The binder, a nanobody, covers an exposed strand and the neighbouring helical and loop surface of a universal stress protein from Haladaptatus. All structures, and all gains, losses and neutral effects described here, are computed rather than measured.

Target sequence: MQLLVPVDGSKPSMDAVQYATELVHCYDARLEVVHFRGEKSDIGKEVLTKAREILDKENVDADLRVEINPELDFRPGNRIGNLIIQLVEENEYDHVIMGHHGKGAVDNAIIGSATRRVSRAGTVPVTIIP

Starting nanobody, numbered sequentially rather than by an antibody scheme: QVQLQESGGGLVQAGGSLRLSCAASGTLIKNYIAGWYRQAPGKERELVASILPDGRAFYADSVKGRFTISRDNAKNTVYLQMNSLKPEDTAVYYCAVVSPIIYLDDGNTEYWGQGTQVTVSS

Backbone model:
């Protein structure tokens, strides 16, 4: 079972990492944590360091990576959702676990654009963490 | 030791063309995202163009239709063809490469050239 957790450093995205550790404890699952950026890997490594702290406390091994895509610097809109869908189509993930919104949300009641896009794609099971 | 060396800059009249080159040594750039950046006096450095390992290219609105980024993996070199140059294109142009996938424990994954001056006169 392969689990994908997209993160951006927001509380909901880190809560998604925490939830994923519970699934790893219940199943023999492999966990991958991904952060998308247009440029500058140093900030991306900071986001992944937060995720690693959660994983270490739960004794869960995972692959943690930043994926650089310069399209994000030119048209950031719903690009994260599209990148997640593309990653799922190019790889064999069984489940995507993601926060209900990202770092740029102004209202916690609003579903984030990436989460909405991935949920509507219908290509993979998605768990949304409020 | 990875090094990037830009060349091809200089003085050109408005409407003219230049081709910038970025020769890499110490690594093969075929698996990197390559980009050209520019910095005019008193301004922030800005991304001009990027090219992915799969060949897809992206451009700032200010240069679309005039500039073309390309790479020659056999020569380990990235190019920027600049046509229809304007005085506003006057800047120092920098080449950079970055790994498209960076694991948390990876060492240095991004490299920069020293820059080449482009001056467009009216």
């Amino acid at each position: 079972m392969q689990l994908l957790v997209p993160v951006d450093g927001s509380k909901p995205s880190m809560d998604a990492v925490q939830y994923a550790t519970e699934l790893v404890h219940c199943y023999d699952a492999r966990l991958e944590v991904v952060h998308f950026r247009g440029e500058k890997s140093d900030i991306g490594k900071e986001v992944l360091t937060k995720a690693r702290e959660i994983l270490d406390k739960e004794n869960v091994d995972a692959d943690l990576r930043v994926e650089i895509n310069p399209e994000l610097d030119f048209r950031p809109g719903n690009r994260i959702g599209n990148l997640i869908i593309q990653l799922v189509e190019e790889n064999e993930y069984d489940h995507v676990i993601m926060g209900h919104h990202g770092k740029g949300a102004v209202d916690n009641a609003i579903i984030g654009s990436a989460t909405r896009r991935v949920s509507r794609a219908g290509t993979v099971p998605v768990t949304i963490i409020p | 030791q990875v090094q990037l060396q830009e060349s091809g800059g200089g003085l050109v009249q408005a409407g003219g063309s230049l081709r910038l080159s970025c020769a890499a040594s110490g690594t093969l750039i075929k698996n990197y995202i390559a980009g050209w950046y520019r910095q005019a006096p008193g301004k922030e450095r800005e991304l001009v163009a990027s090219i992915l390992p799969d060949g897809r290219a992206f451009y700032a609105d200010s240069v679309k239709g005039r500039f073309t980024i390309s790479r020659d993996n056999a020569k380990n070199t990235v190019y920027l063809q600049m046509n229809s140059l304007k005085p506003e294109d006057t800047a120092v142009y920098y080449c950079a490469v970055v790994s498209p996938i960076i694991y948390l424990d990876d060492g240095n994954t991004e490299y920069w050239g020293q820059g080449t001056q482009v001056t467009v006169s009216s």

At the outset, CDR3 runs along the target strand, making backbone hydrogen bonds to Leu64, Val66 and Ile68, while CDR2 rests on target Pro70, Glu71 and Phe74. Each mutant is compared with the baseline, the best design up to that point. Substitutions are always in the binder.

D105S replaces a CDR3 aspartate that forms a salt bridge with target Arg52. Predicted affinity is left about as it is, and the baseline stands. Ser105 has no stable contact, while binder Glu110 now touches target Lys40. The bridge appears dispensable.

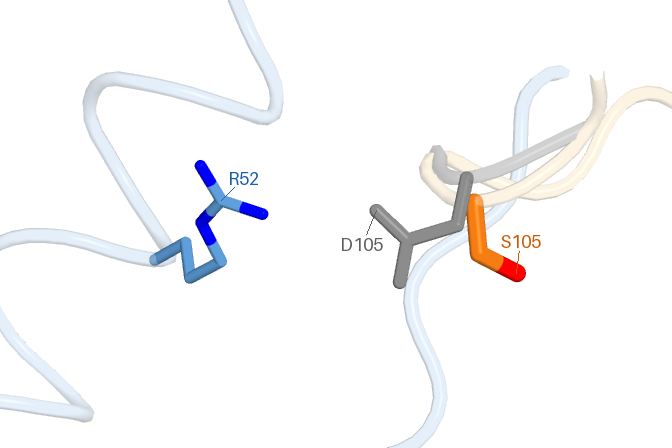
D105S beside target Arg52, with the old side chain in gray, the new in orange and the target in blue. Only one of the repeated predictions is pictured each time, with dashes for its possible hydrogen bonds; the description keeps to bonds found in a majority of the models.

P100I, I101E and D106Y together alter CDR3, where Pro100 pairs its backbone with target Ile68, Ile101 lies against Arg65 and Glu67, and Asp106 hydrogen-bonds to Lys45 through backbone. Predicted binding deteriorates greatly. The mutant cannot be placed reliably on the target, and no one substitution can be blamed.

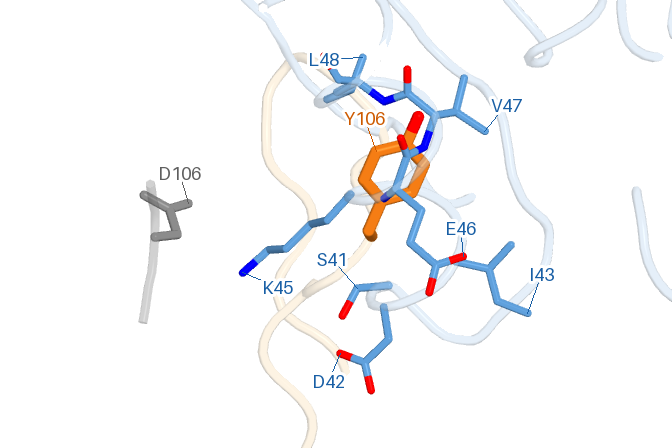
D106Y, overlaid on the baseline pose, with the target stretch from Ser41 to Leu48.

S50G, L52V and S99P change CDR2 Ser50 and Leu52, both against target Pro70, and CDR3 Ser99, which grazes Ile68. Affinity is expected to decrease. Val52 still meets Pro70 and Pro99 still grazes Ile68, but Gly50 only brushes Phe74. Thinner cover over Pro70 may contribute, though the three effects cannot be separated.

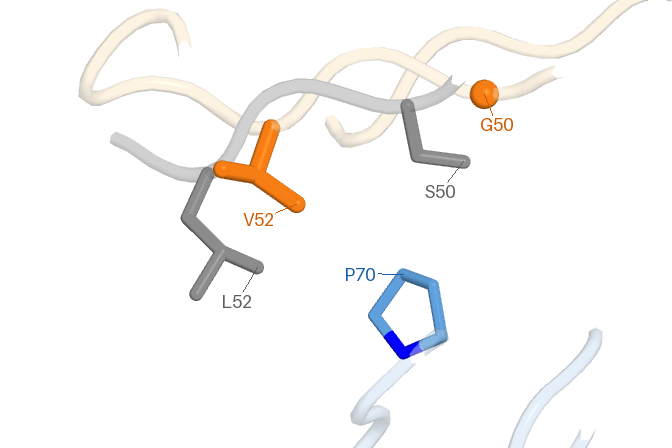
L52V and S50G beside target Pro70.

N108E changes a CDR3 asparagine with no stable target contact. Swapped into the baseline, it boosts predicted binding and is carried forward. Glu108 also makes no lasting contact. Binder Glu110 settles against target Lys40, but it does so in the unimproved D105S mutant too, so the contacts leave the gain unexplained.

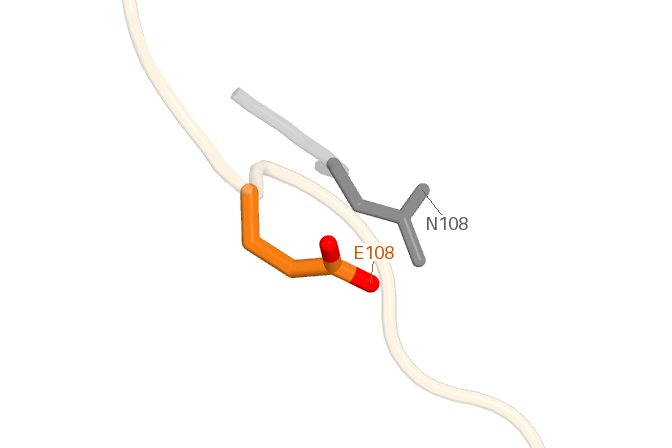
N108E, with no target residue near enough to be drawn.

I102T alters a CDR3 residue that lies against target Lys40 and Ile68 and pairs its backbone with Val66. It makes predicted binding far weaker, and no dependable complex emerges. Threonine keeps the branched shape but is smaller and polar, probably a poor match for the hydrophobic Ile68.

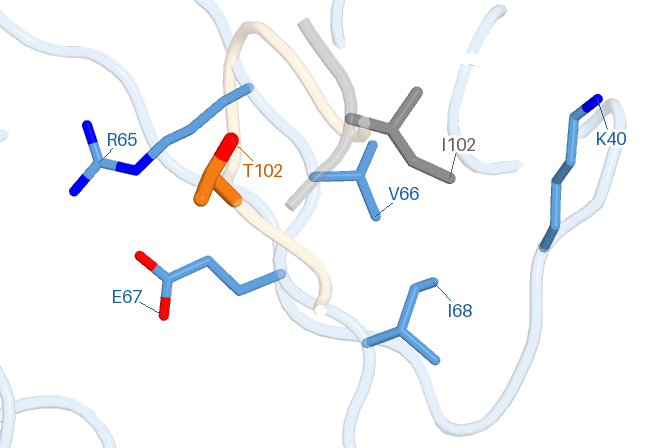
I102T, overlaid on the baseline pose, with target Lys40 and Arg65 to Ile68.

S50F, I102M and E110G combine changes at Ser50, against target Pro70, at Ile102, against Lys40 and Ile68, and at Glu110, against Lys40. The set is predicted to weaken affinity sharply, leaving the binding mode uncertain. A bulky ring at 50, a flexible unbranched chain at 102 and the loss of an acid near Lys40 are all possible causes.

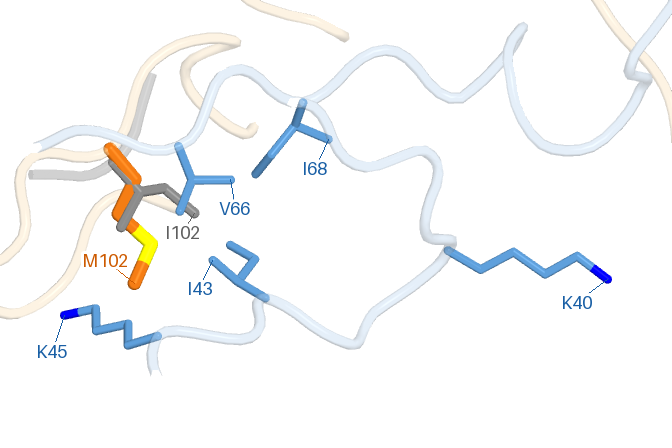
I102M with target Lys40, Ile43, Lys45, Val66 and Ile68.

F58W enlarges the CDR2 ring that rests on target Glu71 and Phe74. Modelled binding deteriorates severely, with no trustworthy placement of the binder. The site may accommodate a phenyl ring but not the wider indole.

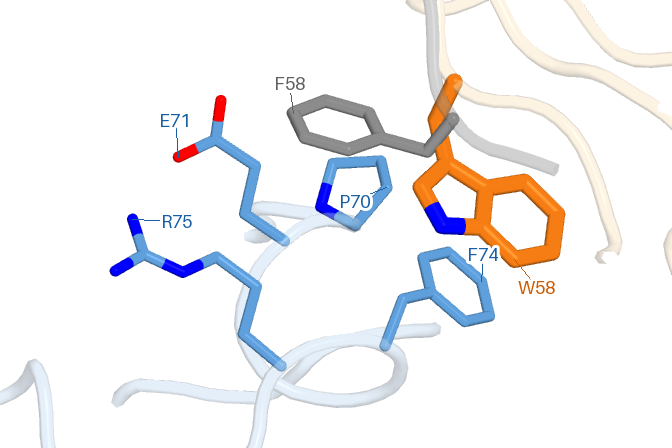
F58W with target Pro70, Glu71, Phe74 and Arg75.

Y59K replaces the adjacent tyrosine, which only skims target Phe74. Affinity is expected to stay about level, and the baseline is kept. Lys59 skims Phe74 just as lightly, suggesting that this position is peripheral.

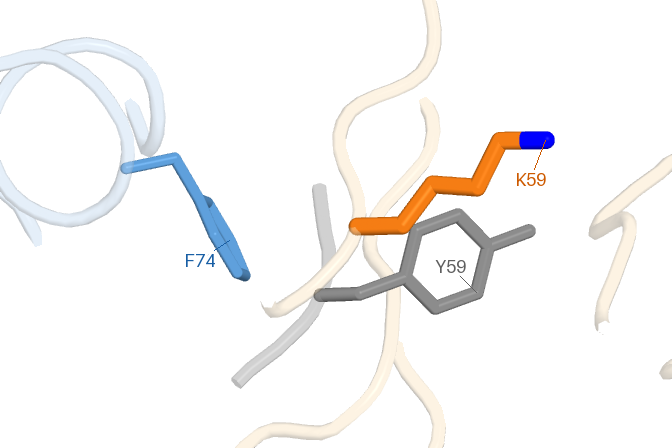
Y59K beside target Phe74.

P100L, made alone, removes the proline whose backbone bonds to target Ile68. In the baseline, this change heavily impairs predicted binding, and the pose becomes unreliable. Isoleucine here also accompanied a large loss, so the rigid proline ring may hold CDR3 in shape for pairing with the strand.

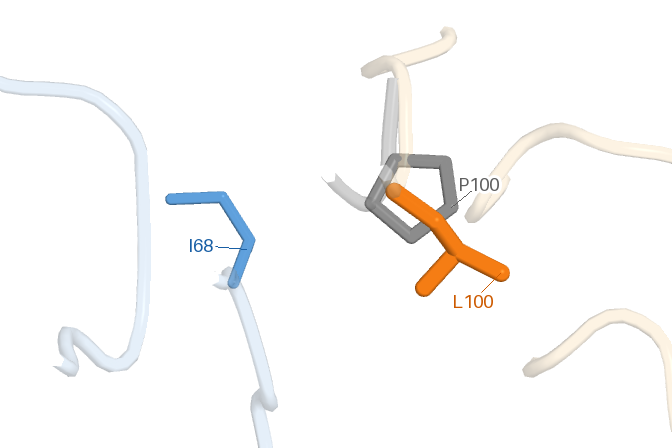
P100L, overlaid on the baseline pose, beside target Ile68.

L52Y puts an aromatic ring in place of the leucine on target Pro70. It makes predicted binding weaker. Tyr52 still touches Pro70, but binder Ile102 and Glu110 both lose target Lys40. The larger side chain may shift the nanobody enough to loosen these more distant contacts.

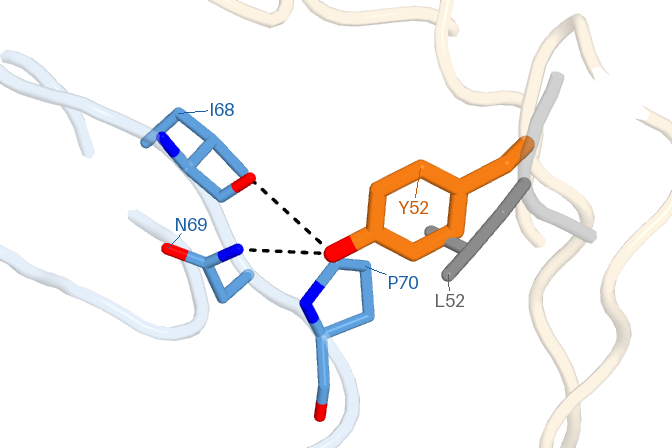
L52Y with target Ile68, Asn69 and Pro70.

V98A shortens a CDR3 residue that lightly touches target Lys40 and Ile68 in the baseline. It greatly weakens computed affinity, and no convincing complex is obtained. Such light contacts hardly explain the loss; valine may also support the base of the loop.

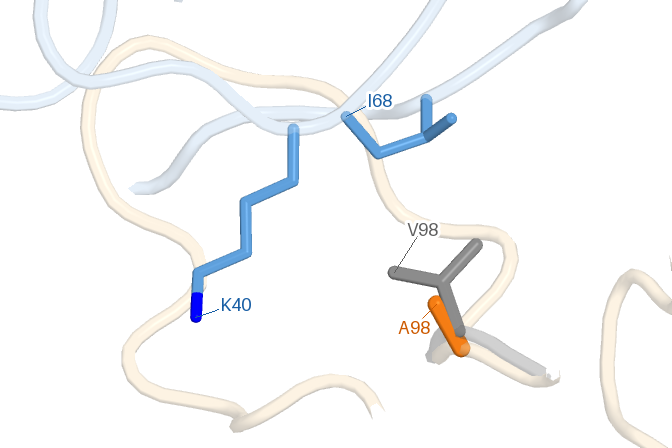
V98A, overlaid on the baseline pose, with target Lys40 and Ile68.

S99K introduces a long, charged side chain where serine just grazes target Ile68. Predicted binding deteriorates steeply, and the binder's position is uncertain. The contacts offer no explanation, but proline here was also part of a poorer mutant, so serine may matter to the conformation of CDR3.

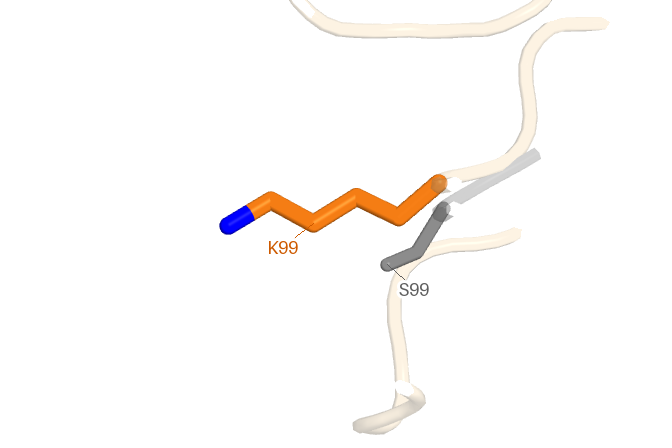
S99K, overlaid on the baseline pose, with no target residue near enough to be drawn.

G35K adds a side chain to a CDR1 glycine with no stable target contact. Affinity is expected to increase greatly, and the mutant becomes the baseline. Lys35 forms a salt bridge with target Asp73 and a hydrogen bond to the backbone of Gly38. Binder Ser50 gains contact with Phe74 and Phe58 with Pro70, although binder Leu104 loses its backbone bond to Leu64. Lysine probably succeeds by spanning a gap and finding polar partners for its charged tip.

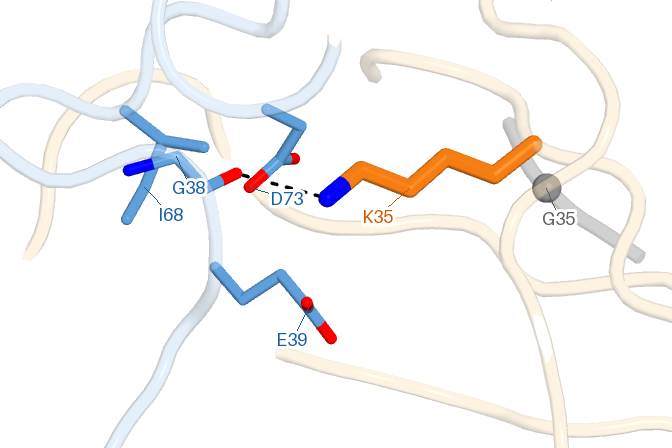
G35K with target Gly38, Glu39, Ile68 and Asp73.

S50T adds a methyl group to the serine now lying against target Pro70 and Phe74. Introduced into the baseline, it strongly impairs predicted binding. Thr50 keeps both contacts and the backbone bond of binder Leu104 to Leu64 returns, but binder Leu47 loses Asp73 and Phe58 loses Pro70. Even a little extra bulk seems to pry the neighbours away. Glycine and phenylalanine also appeared in poorer mutants, consistent with a narrow size preference.

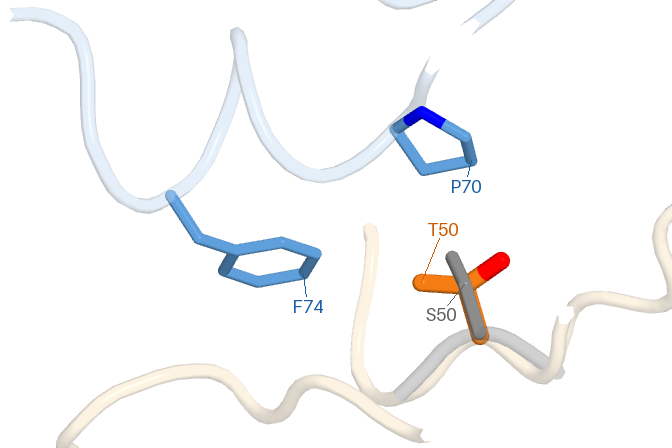
S50T with target Pro70 and Phe74.

A57G, Y103R and L104E change CDR2 Ala57, which has no stable contact, CDR3 Tyr103, against target Arg65, and Leu104, against Lys45, Leu48 and Arg52. Together they make predicted binding stronger and are retained. Gly57 remains out of contact. Arg103 forms a salt bridge with target Asp63 while still lying against Arg65, despite their like charges. Glu104 loses Lys45, keeps its contacts with Leu48 and Arg52, and forms a salt bridge to the latter. Charge complementarity is a plausible reason, though no substitution is tested alone.

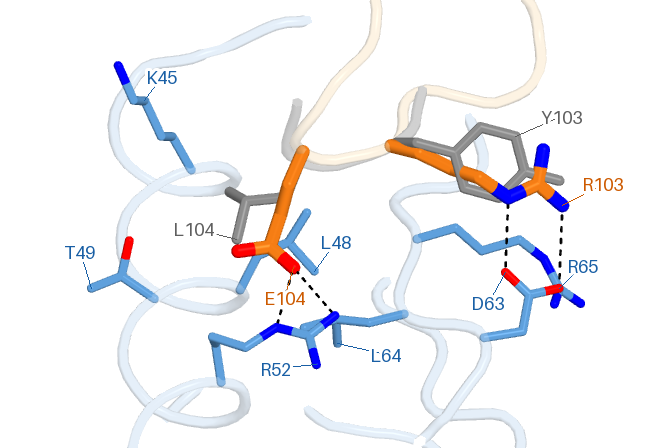
L104E and Y103R with target Lys45, Leu48, Thr49, Arg52 and Asp63 to Arg65.

The best design carries G35K, A57G, Y103R, L104E and N108E. Its interface is modelled with confidence, and it is predicted to bind far better than the starting nanobody.

Final sequence: QVQLQESGGGLVQAGGSLRLSCAASGTLIKNYIAKWYRQAPGKERELVASILPDGRGFYADSVKGRFTISRDNAKNTVYLQMNSLKPEDTAVYYCAVVSPIIREDDGETEYWGQGTQVTVSS

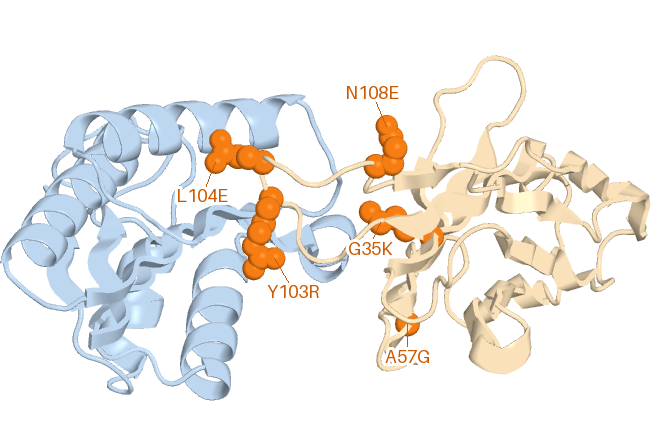
The final complex, with the target in pale blue, the binder in pale orange and the substituted side chains as orange spheres.

Against this target, the predictions favor a closely fitted, largely hydrophobic core with complementary charges around it. CDR3 pairs with target Val66 and Ile68 through the backbones of Ile102 and Pro100, and prefers a rigid proline at 100, branched hydrophobic residues at 98 and 102, and serine at 99. The target's Pro70 and Phe74 patch is best covered by a small serine at 50, leucine at 52 and phenylalanine at 58, alongside binder Ile33 and Leu47.

Among the charges, the clearest predicted gain comes from binder Lys35 reaching target Asp73 and Gly38. Arg103 facing Asp63 and Glu104 facing Arg52 are favored as part of a combination, and Glu108 helps for no evident reason. Positions 59 and 105 tolerate the changes tried. The predictions argue against adding bulk at 50, 52 or 58, shrinking the hydrophobic residues at 98 or 102, and replacing Ser99 or Pro100.